# Reading a Minibinder Interface Through Its Mutations

The target was an aminopyrimidine aminohydrolase from Clostridia. Its binding site was a mostly helical surface, where acidic side chains surrounded a patch of nonpolar and aromatic residues.

Target sequence: MKFSEVLFSEVKKIWDGYLEHPFVKGIGEGTLDKEKFKNYLIQDYLYLKDYAKVFAMGLVKAETMKEMKFYHESIKGVLDDETAVHVNYLKDFGLSTEEVEAYKSELTTESYTNYMLGIALKGDSKDIAMTIMPCTWSYYYIGKHLYETYKENLKDNFYAPWIEGYASNEFRECAQEWIDYIDDICKDISEVKKEKLKDIFIKSSLYEMEFWNMANK

The binder was a helical miniprotein of 94 residues.

Starting sequence: SEEQRRANQRAIASLEKFVRYAQEGKSGLPAGVFAARFAYRHVSRNEDSADPGTADLYRRLRRLVRAARQGLTPDQLDELVGVYEELKRRLEAQ

Computed backbone of the complex, before any changes:
Amino acid sequence: MKFSEVLFSEVKKIWDGYLEHPFVKGIGEGTLDKEKFKNYLIQDYLYLKDYAKVFAMGLVKAETMKEMKFYHESIKGVLDDETAVHVNYLKDFGLSTEEVEAYKSELTTESYTNYMLGIALKGDSKDIAMTIMPCTWSYYYIGKHLYETYKENLKDNFYAPWIEGYASNEFRECAQEWIDYIDDICKDISEVKKEKLKDIFIKSSLYEMEFWNMANK
Amino acid sequence: SEEQRRANQRAIASLEKFVRYAQEGKSGLPAGVFAARFAYRHVSRNEDSADPGTADLYRRLRRLVRAARQGLTPDQLDELVGVYEELKRRLEAQ
Repeated sequence: MKFSEVLFSEVKKIWDGYLEHPFVKGIGEGTLDKEKFKNYLIQDYLYLKDYAKVFAMGLVKAETMKEMKFYHESIKGVLDDETAVHVNYLKDFGLSTEEVEAYKSELTTESYTNYMLGIALKGDSKDIAMTIMPCTWSYYYIGKHLYETYKENLKDNFYAPWIEGYASNEFRECAQEWIDYIDDICKDISEVKKEKLKDIFIKSSLYEMEFWNMANK
Repeated sequence: SEEQRRANQRAIASLEKFVRYAQEGKSGLPAGVFAARFAYRHVSRNEDSADPGTADLYRRLRRLVRAARQGLTPDQLDELVGVYEELKRRLEAQ
């Protein structure tokens, strides 16, 4: 059994909880309060700055040019593409990036990013991959579910571009590249290391749930 | 090669999606951005090895993808459609 399949089995119940979360269902239904979405975007923008630093730590700890280029592509994806999405949405709410950067991280956001940065400081590339991937992989998990469940109503849904993006083949291939990377780097690790990596993956998934809870308030 | 042909086909498909999203005014939202990123990665990997005409189309596409992050002007959209049509034609002929 691939290690990624073990990881998914460990967190499936948590990630199914994302699918039932009022914030996430509100995106799917098109009923989510735009003010909640605005607050989510602000906090997620601040999150992404630190998330990119976690990828950068992965680049520092990578041992081959191939791995270094892999992390480089991911850093570009976060800094160029994910932040552009947030900037464009926030512009529709009348906020500039300068204004958003003046906002303070809420306790939940800060705790999540500090956890990831702590793992990145203390751990190796395997530990880093474990704390990175619940966010990226679960966004595809959510996007695919929302698309399949609510596709008949997307035409009139303000959030359709969000759903279509995270359900897209382009995003799926990005997540799959990371899944394949995890399976490659973790194929010959000790049972002790496997348990540590599973714990990180679970904890990052729990932080992701708390992020959804924060976004809904 | 067969691998290159498949990569070209995937890039053309994503570029087509990007053009459609840009025509709908959605190039800066998630679906449009991710489609553009996929096409941009193809450009980045192939620009130096392409014939001069195709390399020029790749350079123009790169500029347009960057501009699309903030929304394309009507003139830029017209240029994007032309670049897409010519790239599609050239890459499908390979």

Each step changed the working design, meaning the best variant so far, and was judged against it. All structures and outcomes here were computed rather than measured.

## Step 1: P30->Y

Introducing P30->Y into the binder sharply lowered its predicted affinity. P30, at the start of the binder's second helix, had nestled against target residues V85, Y89, P161 and W162. With tyrosine there, no reliable bound arrangement emerged. The large aromatic ring probably could not fit a space suited to proline's compact one. The starting design stayed in place.

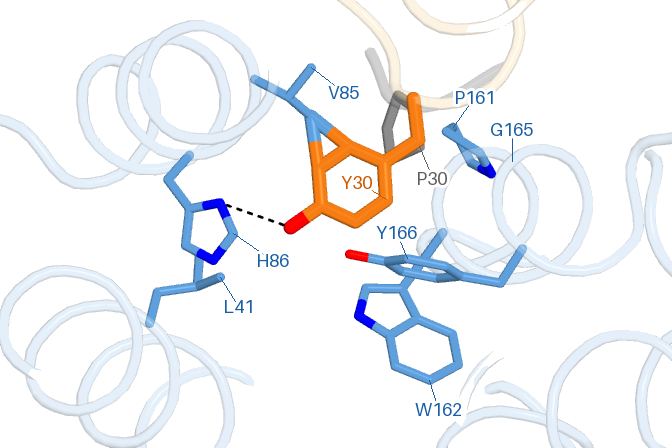
Binder mutation P30->Y, with the old side chain in gray, the new one in orange, and target residues including V85, P161 and W162 in blue. Throughout, dashed lines are the polar contacts of just the one model drawn; some don't hold up in repeat predictions, and the text doesn't count them.

## Step 2: F34->A

In this binder, F34->A greatly reduced predicted binding. One helical turn beyond P30, the phenylalanine had lain against the target's E82, G165, Y166 and F171. Because glycine has no side chain, G165 plausibly left a hollow for the ring to fill. Alanine offered only a methyl group, and the variant, which could not be placed with confidence, was dropped.

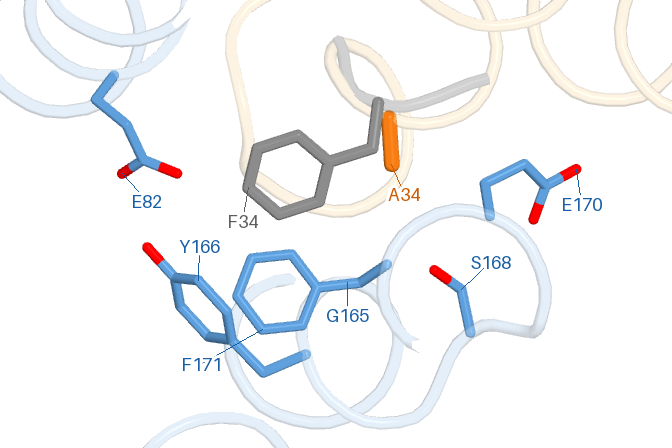
Binder mutation F34->A beside target residues E82, G165, Y166 and F171.

## Step 3: R37->K

Engineered into the working design, R37->K loosened modelled binding. This second-helix arginine had formed a salt bridge with target D81 and a hydrogen bond to the backbone of target E73. Lysine only grazed the target's D81 and C174. Keeping the positive charge was not enough, which suggested that shape and hydrogen-bond geometry mattered here. The mutation was not kept.

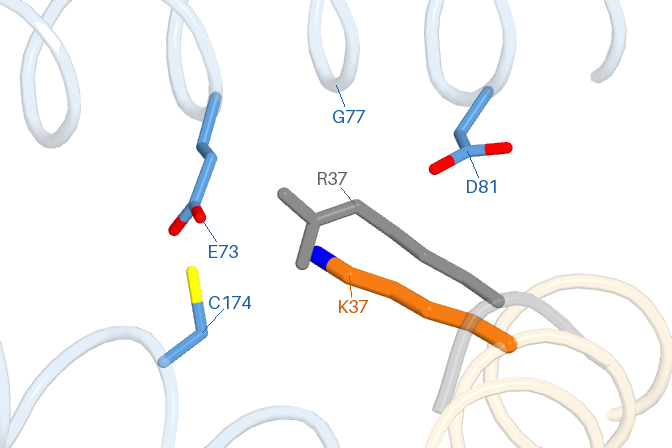
Binder mutation R37->K with target residues E73, G77, D81 and C174.

## Step 4: F34->S

For F34->S, the computed call was far worse. Serine put a small polar group where the binder's ring had met target G165, Y166 and F171, and no dependable complex was obtained. Together with the alanine result, this implied that the patch needed a sizeable nonpolar partner. F34 remained.

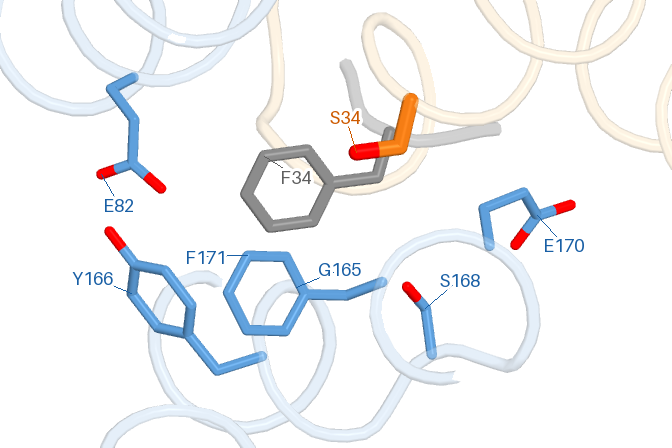
Binder mutation F34->S facing target residues G165, Y166 and F171.

## Step 5: P30->W + A35->K

With P30->W + A35->K, predicted binding deteriorated severely relative to the working design. Tryptophan replaced the proline beside target V85 and P161, while lysine replaced a second-helix alanine that had just brushed target E170. The binder's placement became uncertain. Either bulky side chain might have crowded the interface, but their effects could not be separated, and both were discarded.

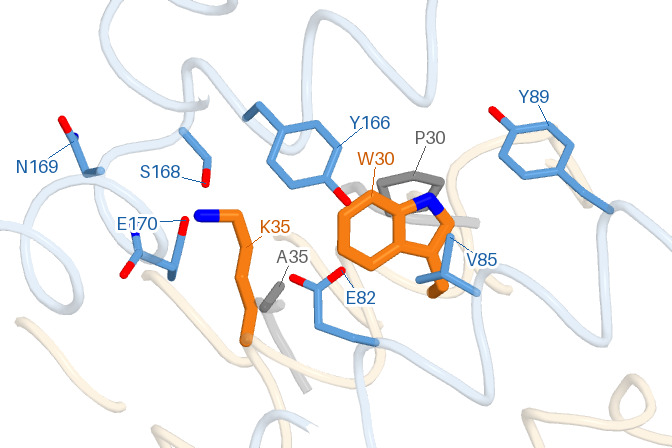
The P30->W + A35->K variant laid onto the earlier design's pose, with target residues including V85, Y89 and E170.

## Step 6: R37->Q + R66->D

Introducing R37->Q + R66->D raised the binder's predicted affinity. Q37 still rested against target D81, though without arginine's salt bridge or its hydrogen bond to the target backbone. In the third helix, R66 had made no lasting contact, and D66 lightly touched target K76.

Elsewhere, binder R10 gained a salt bridge with target E173, and binder R69 a hydrogen bond to the backbone of target D80, while binder residues 29 to 31 lost some packing. The benefit may have come from this wider adjustment, and neither mutation could be credited alone. Both entered the working design.

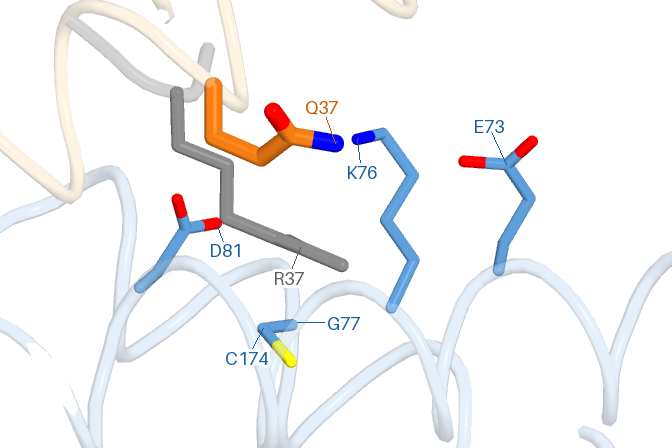
Binder mutation R37->Q among target residues E73, K76, G77 and D81.

## Step 7: R10->K + P30->T

In this binder, R10->K + P30->T strongly reduced expected binding. R10, in the first helix, had paired with target E173, and P30 had sat against target V85, Y89 and P161. The variant gave no trustworthy binding geometry. Lysine kept the charge but lacked arginine's broad guanidinium group, while threonine brought a hydroxyl to a largely nonpolar spot. Either could have been responsible, and neither was retained.

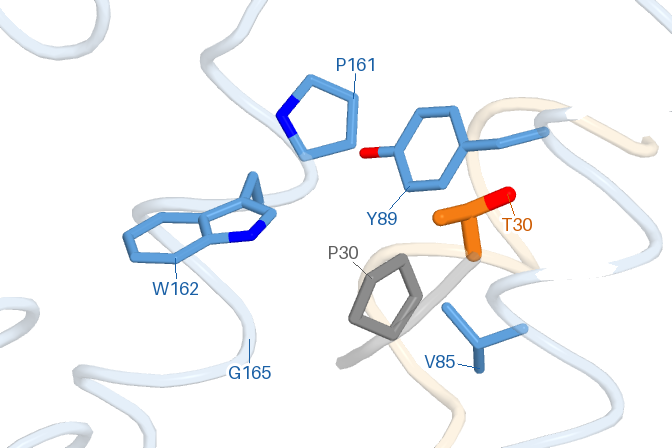
Binder mutation P30->T, with the variant laid onto the earlier design's pose, near target residues V85, Y89 and P161.

## Step 8: A35->N

Engineered into the working design, A35->N markedly loosened predicted binding. Asparagine pressed against target E170, which alanine had hardly reached, but the salt bridge between binder R10 and target E173 disappeared. The larger side chain may have nudged the surfaces out of alignment, making a local contact at the expense of another. Alanine stayed.

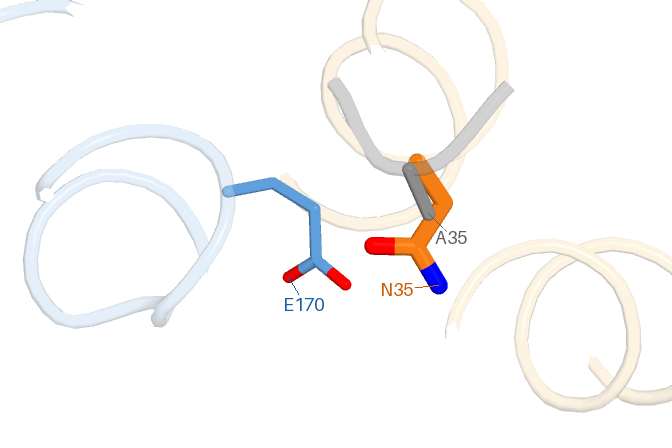
Binder mutation A35->N next to target residue E170.

## Step 9: G28->Y + A31->L

The computed verdict on G28->Y + A31->L was far worse. In the binder's loop, the backbone of G28 had hydrogen-bonded to target N88. Tyrosine instead leaned on target P161 and hydrogen-bonded to E164. In the second helix, L31 lay against target P161, E164 and G165, where alanine had made only glancing contact.

The whole binder shifted. Its Y21 reached target E164, its L29 left target P161, and its P30 moved from target Y89 and P161 to A84 and N88. The added bulk seemed to have displaced a better fit, and the pair was rejected.

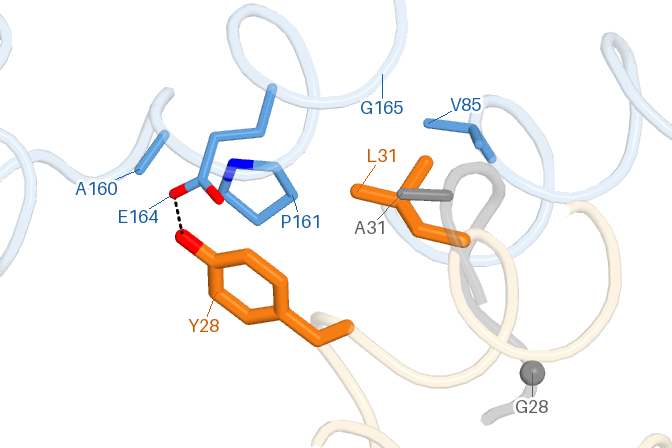
Binder mutations G28->Y + A31->L, with the old binder laid onto the new pose, near target residues P161, E164 and G165.

## Step 10: A35->G

With A35->G, modelled binding deteriorated steeply relative to the working design, and no convincing complex formed. Alanine's faint contact with target E170 did not explain so large a loss. Glycine tends to destabilize helices, so position 35 may have needed a residue that was both small and helix-friendly. A35 was retained.

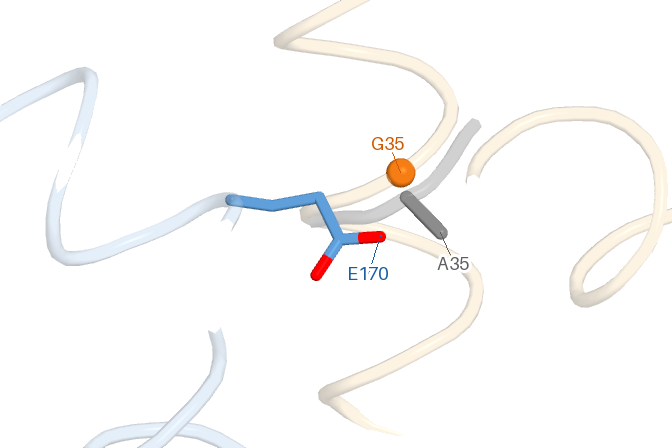
Binder mutation A35->G opposite target residue E170.

## Step 11: R41->V

Introducing R41->V lowered the binder's predicted affinity by a wide margin. R41 had extended from the second helix to form a salt bridge with target E177. With valine, the bound position could not be established. A short, branched, uncharged side chain presumably could not engage this acidic edge of the site, and may also have suited the helix poorly. Arginine stayed.

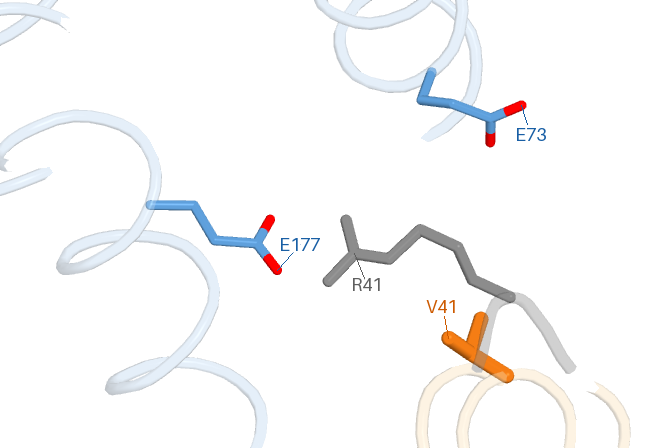
Binder mutation R41->V with target residues E73 and E177.

## Step 12: F38->A

In this binder, F38->A boosted predicted binding. The second-helix phenylalanine had lain across target E170 and E173, charged partners for a nonpolar ring, whereas alanine touched only E170. Binder R10 now settled against target E173, binder Y40 met target K76, and binder R45 gained a salt bridge with target E73.

In exchange, binder R41 lost its bridge to target E177, and binder R69 let go of target A84 and N88. Removing the ring probably made room for better-matched neighbors. A38 joined the working design.

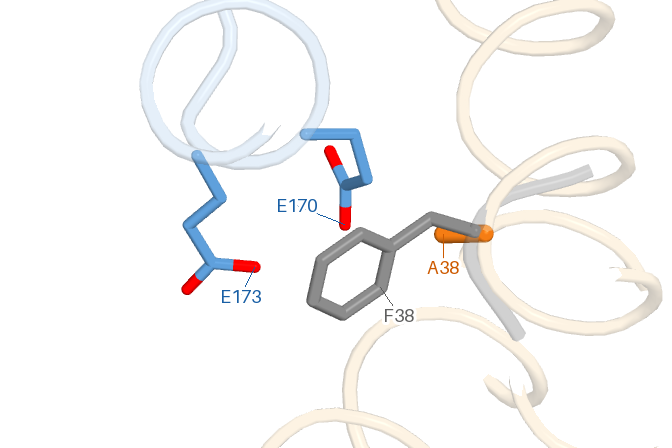
Binder mutation F38->A beside target residues E170 and E173.

## Step 13: L29->I + R45->K

Engineered into the working design, L29->I + R45->K greatly loosened computed binding. The loop leucine had rested on target P161, but isoleucine held no stable contact. In the second helix, R45 had bridged target E73 and E177, while lysine reached only E177. Binder R41 regained its bridge to E177, and binder R10 stopped packing against target E173. Both swaps looked conservative, yet each gave up a contact and either might have caused the decline. Neither was kept.

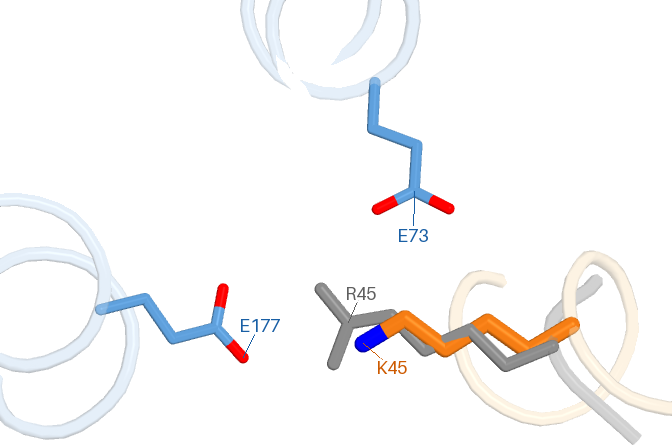
Binder mutation R45->K with target residues E73 and E177.

## Step 14: A11->F

For A11->F, the predicted call was better. Neither side chain at this first-helix position touched the target consistently, and the only contact change was that binder F34 stopped packing against target E82. The contacts therefore did not explain the gain, although the ring might have steadied the binder's own fold. F11 was carried forward.

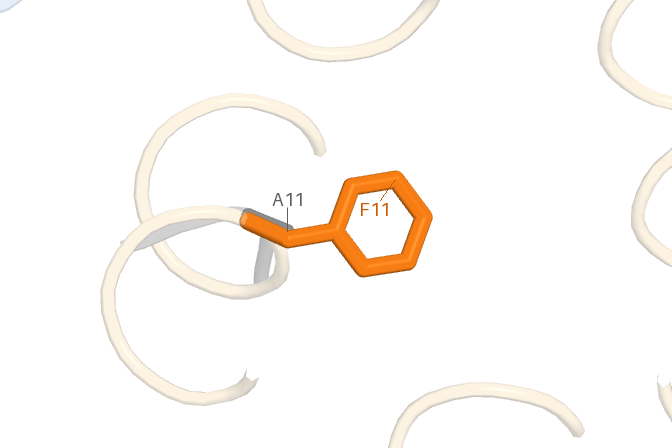
Binder mutation A11->F, with no target residue close enough to be drawn.

## Step 15: R45->N + R69->V

With R45->N + R69->V, expected binding deteriorated heavily relative to the working design. Neither new residue held onto the target. Position 45 lost its salt bridges to target E73 and E177, and position 69, in the third helix, lost its bridge to target D81. Binder R10 and R41 also gave up contacts. Valine did remove a positive charge near target K76, but the combined losses apparently outweighed any relief. Both arginines remained.

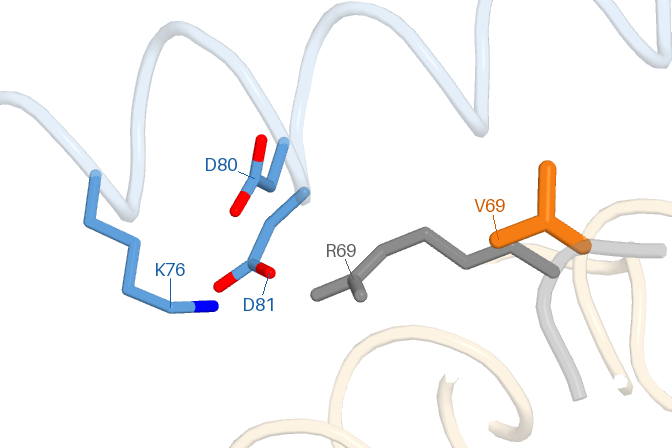
Binder mutation R69->V near target residues K76, D80 and D81.

## Step 16: S27->L + Q37->R

Introducing S27->L + Q37->R kept predicted affinity about the same. Binder loop position 27 had no regular target contact before or after. Q37 had by now formed a hydrogen bond to target D81, while the restored arginine lay against G77 and D81 without a salt bridge. Binder P30 regained target Y89, and binder R41 switched from target E73 to E177. These trades may have roughly cancelled, and the working design was left as it was.

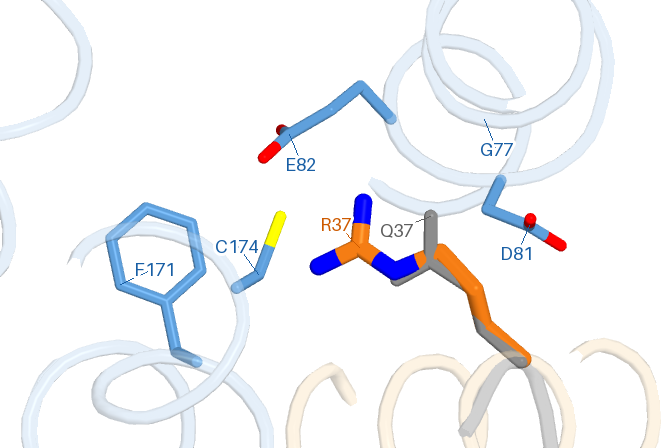
Binder mutation Q37->R among target residues including G77, D81 and E82.

## Step 17: P30->V

In this binder, P30->V drastically reduced modelled binding. Valine kept proline's contacts with target V85 and P161 and added G165 and Y166, but binder F34 lost its contact with V85. Even this modest change of shape may have disturbed the neighboring ring, or removed useful rigidity at the start of the helix. Proline was kept.

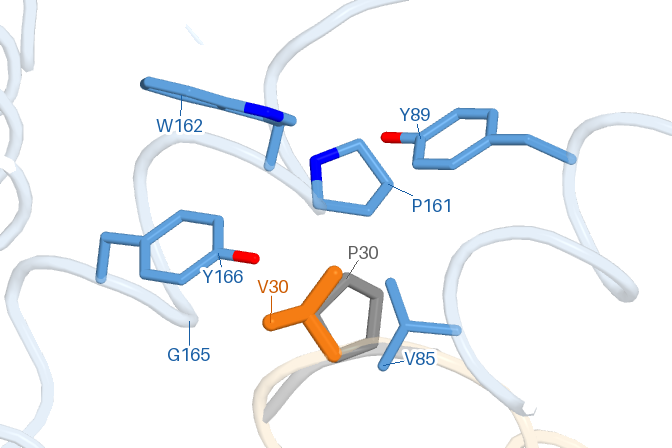
Binder mutation P30->V with target residues including V85, P161, G165 and Y166.

## Step 18: S14->Q + A38->L

Engineered into the working design, S14->Q + A38->L loosened predicted binding a great deal. S14, in the first helix, had hydrogen-bonded to target E170, and glutamine bonded to E173 instead. Leucine spread beyond target E170 onto E173 and C174. Binder R10 lost both its salt bridge and its packing with E173, and binder F34 traded target V85 for E82. Either larger residue could have crowded R10 out, and the pair was set aside.

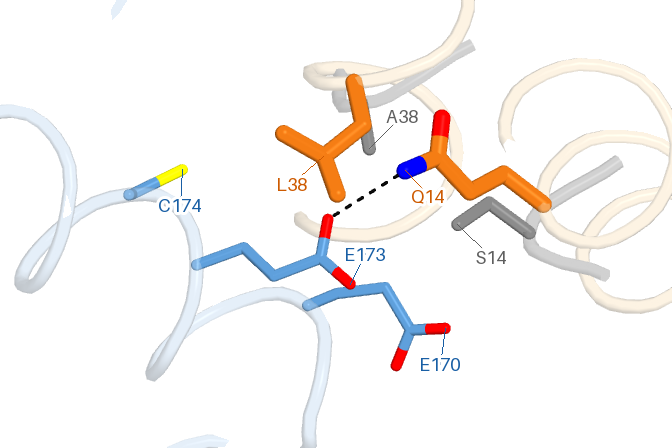
Binder mutations S14->Q + A38->L beside target residues E170, E173 and C174.

## What the target favored

The best design carried A11->F + R37->Q + F38->A + R66->D. Its predicted binding was far better than that of the starting design, and its interface was modelled with confidence.

Final sequence: SEEQRRANQRFIASLEKFVRYAQEGKSGLPAGVFAAQAAYRHVSRNEDSADPGTADLYRRLRRLVDAARQGLTPDQLDELVGVYEELKRRLEAQ

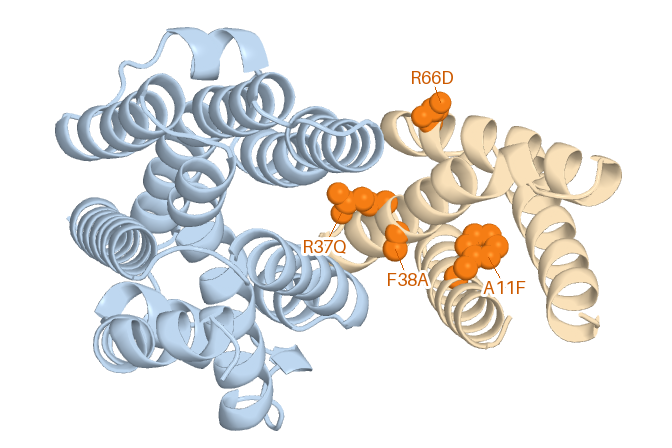
The whole final complex, with the target in pale blue, the binder in pale orange, and side chains that differ from the start as orange spheres.

The predictions favored a closely fitted nonpolar center. On the binder, that meant proline at 30 against target V85 and P161, and a large aromatic ring at 34 against target V85, G165, Y166 and F171. Binder L29 and V33 flanked them, and the backbone of G28 bonded to target N88.

Around that center, they favored polar and basic partners for the target's acids. Binder R10 met E173, S14 and K17 met E170, Q37 and R69 met D81, R41 met E73, and R45 spanned E73 and E177. Alanine was preferred at binder positions 35 and 38, and phenylalanine at 11 helped without steady target contact.

The predictions argued against replacing binder P30, shrinking F34, putting valine at 41, or adding bulk at 28 and 31 together. Lysine was no safe substitute for arginine, faring worse alone at 37 and within paired mutations at 10 and 45. Extra contacts were no guarantee either, since several larger side chains touched more of the target while their neighbors lost contact and predicted binding fell.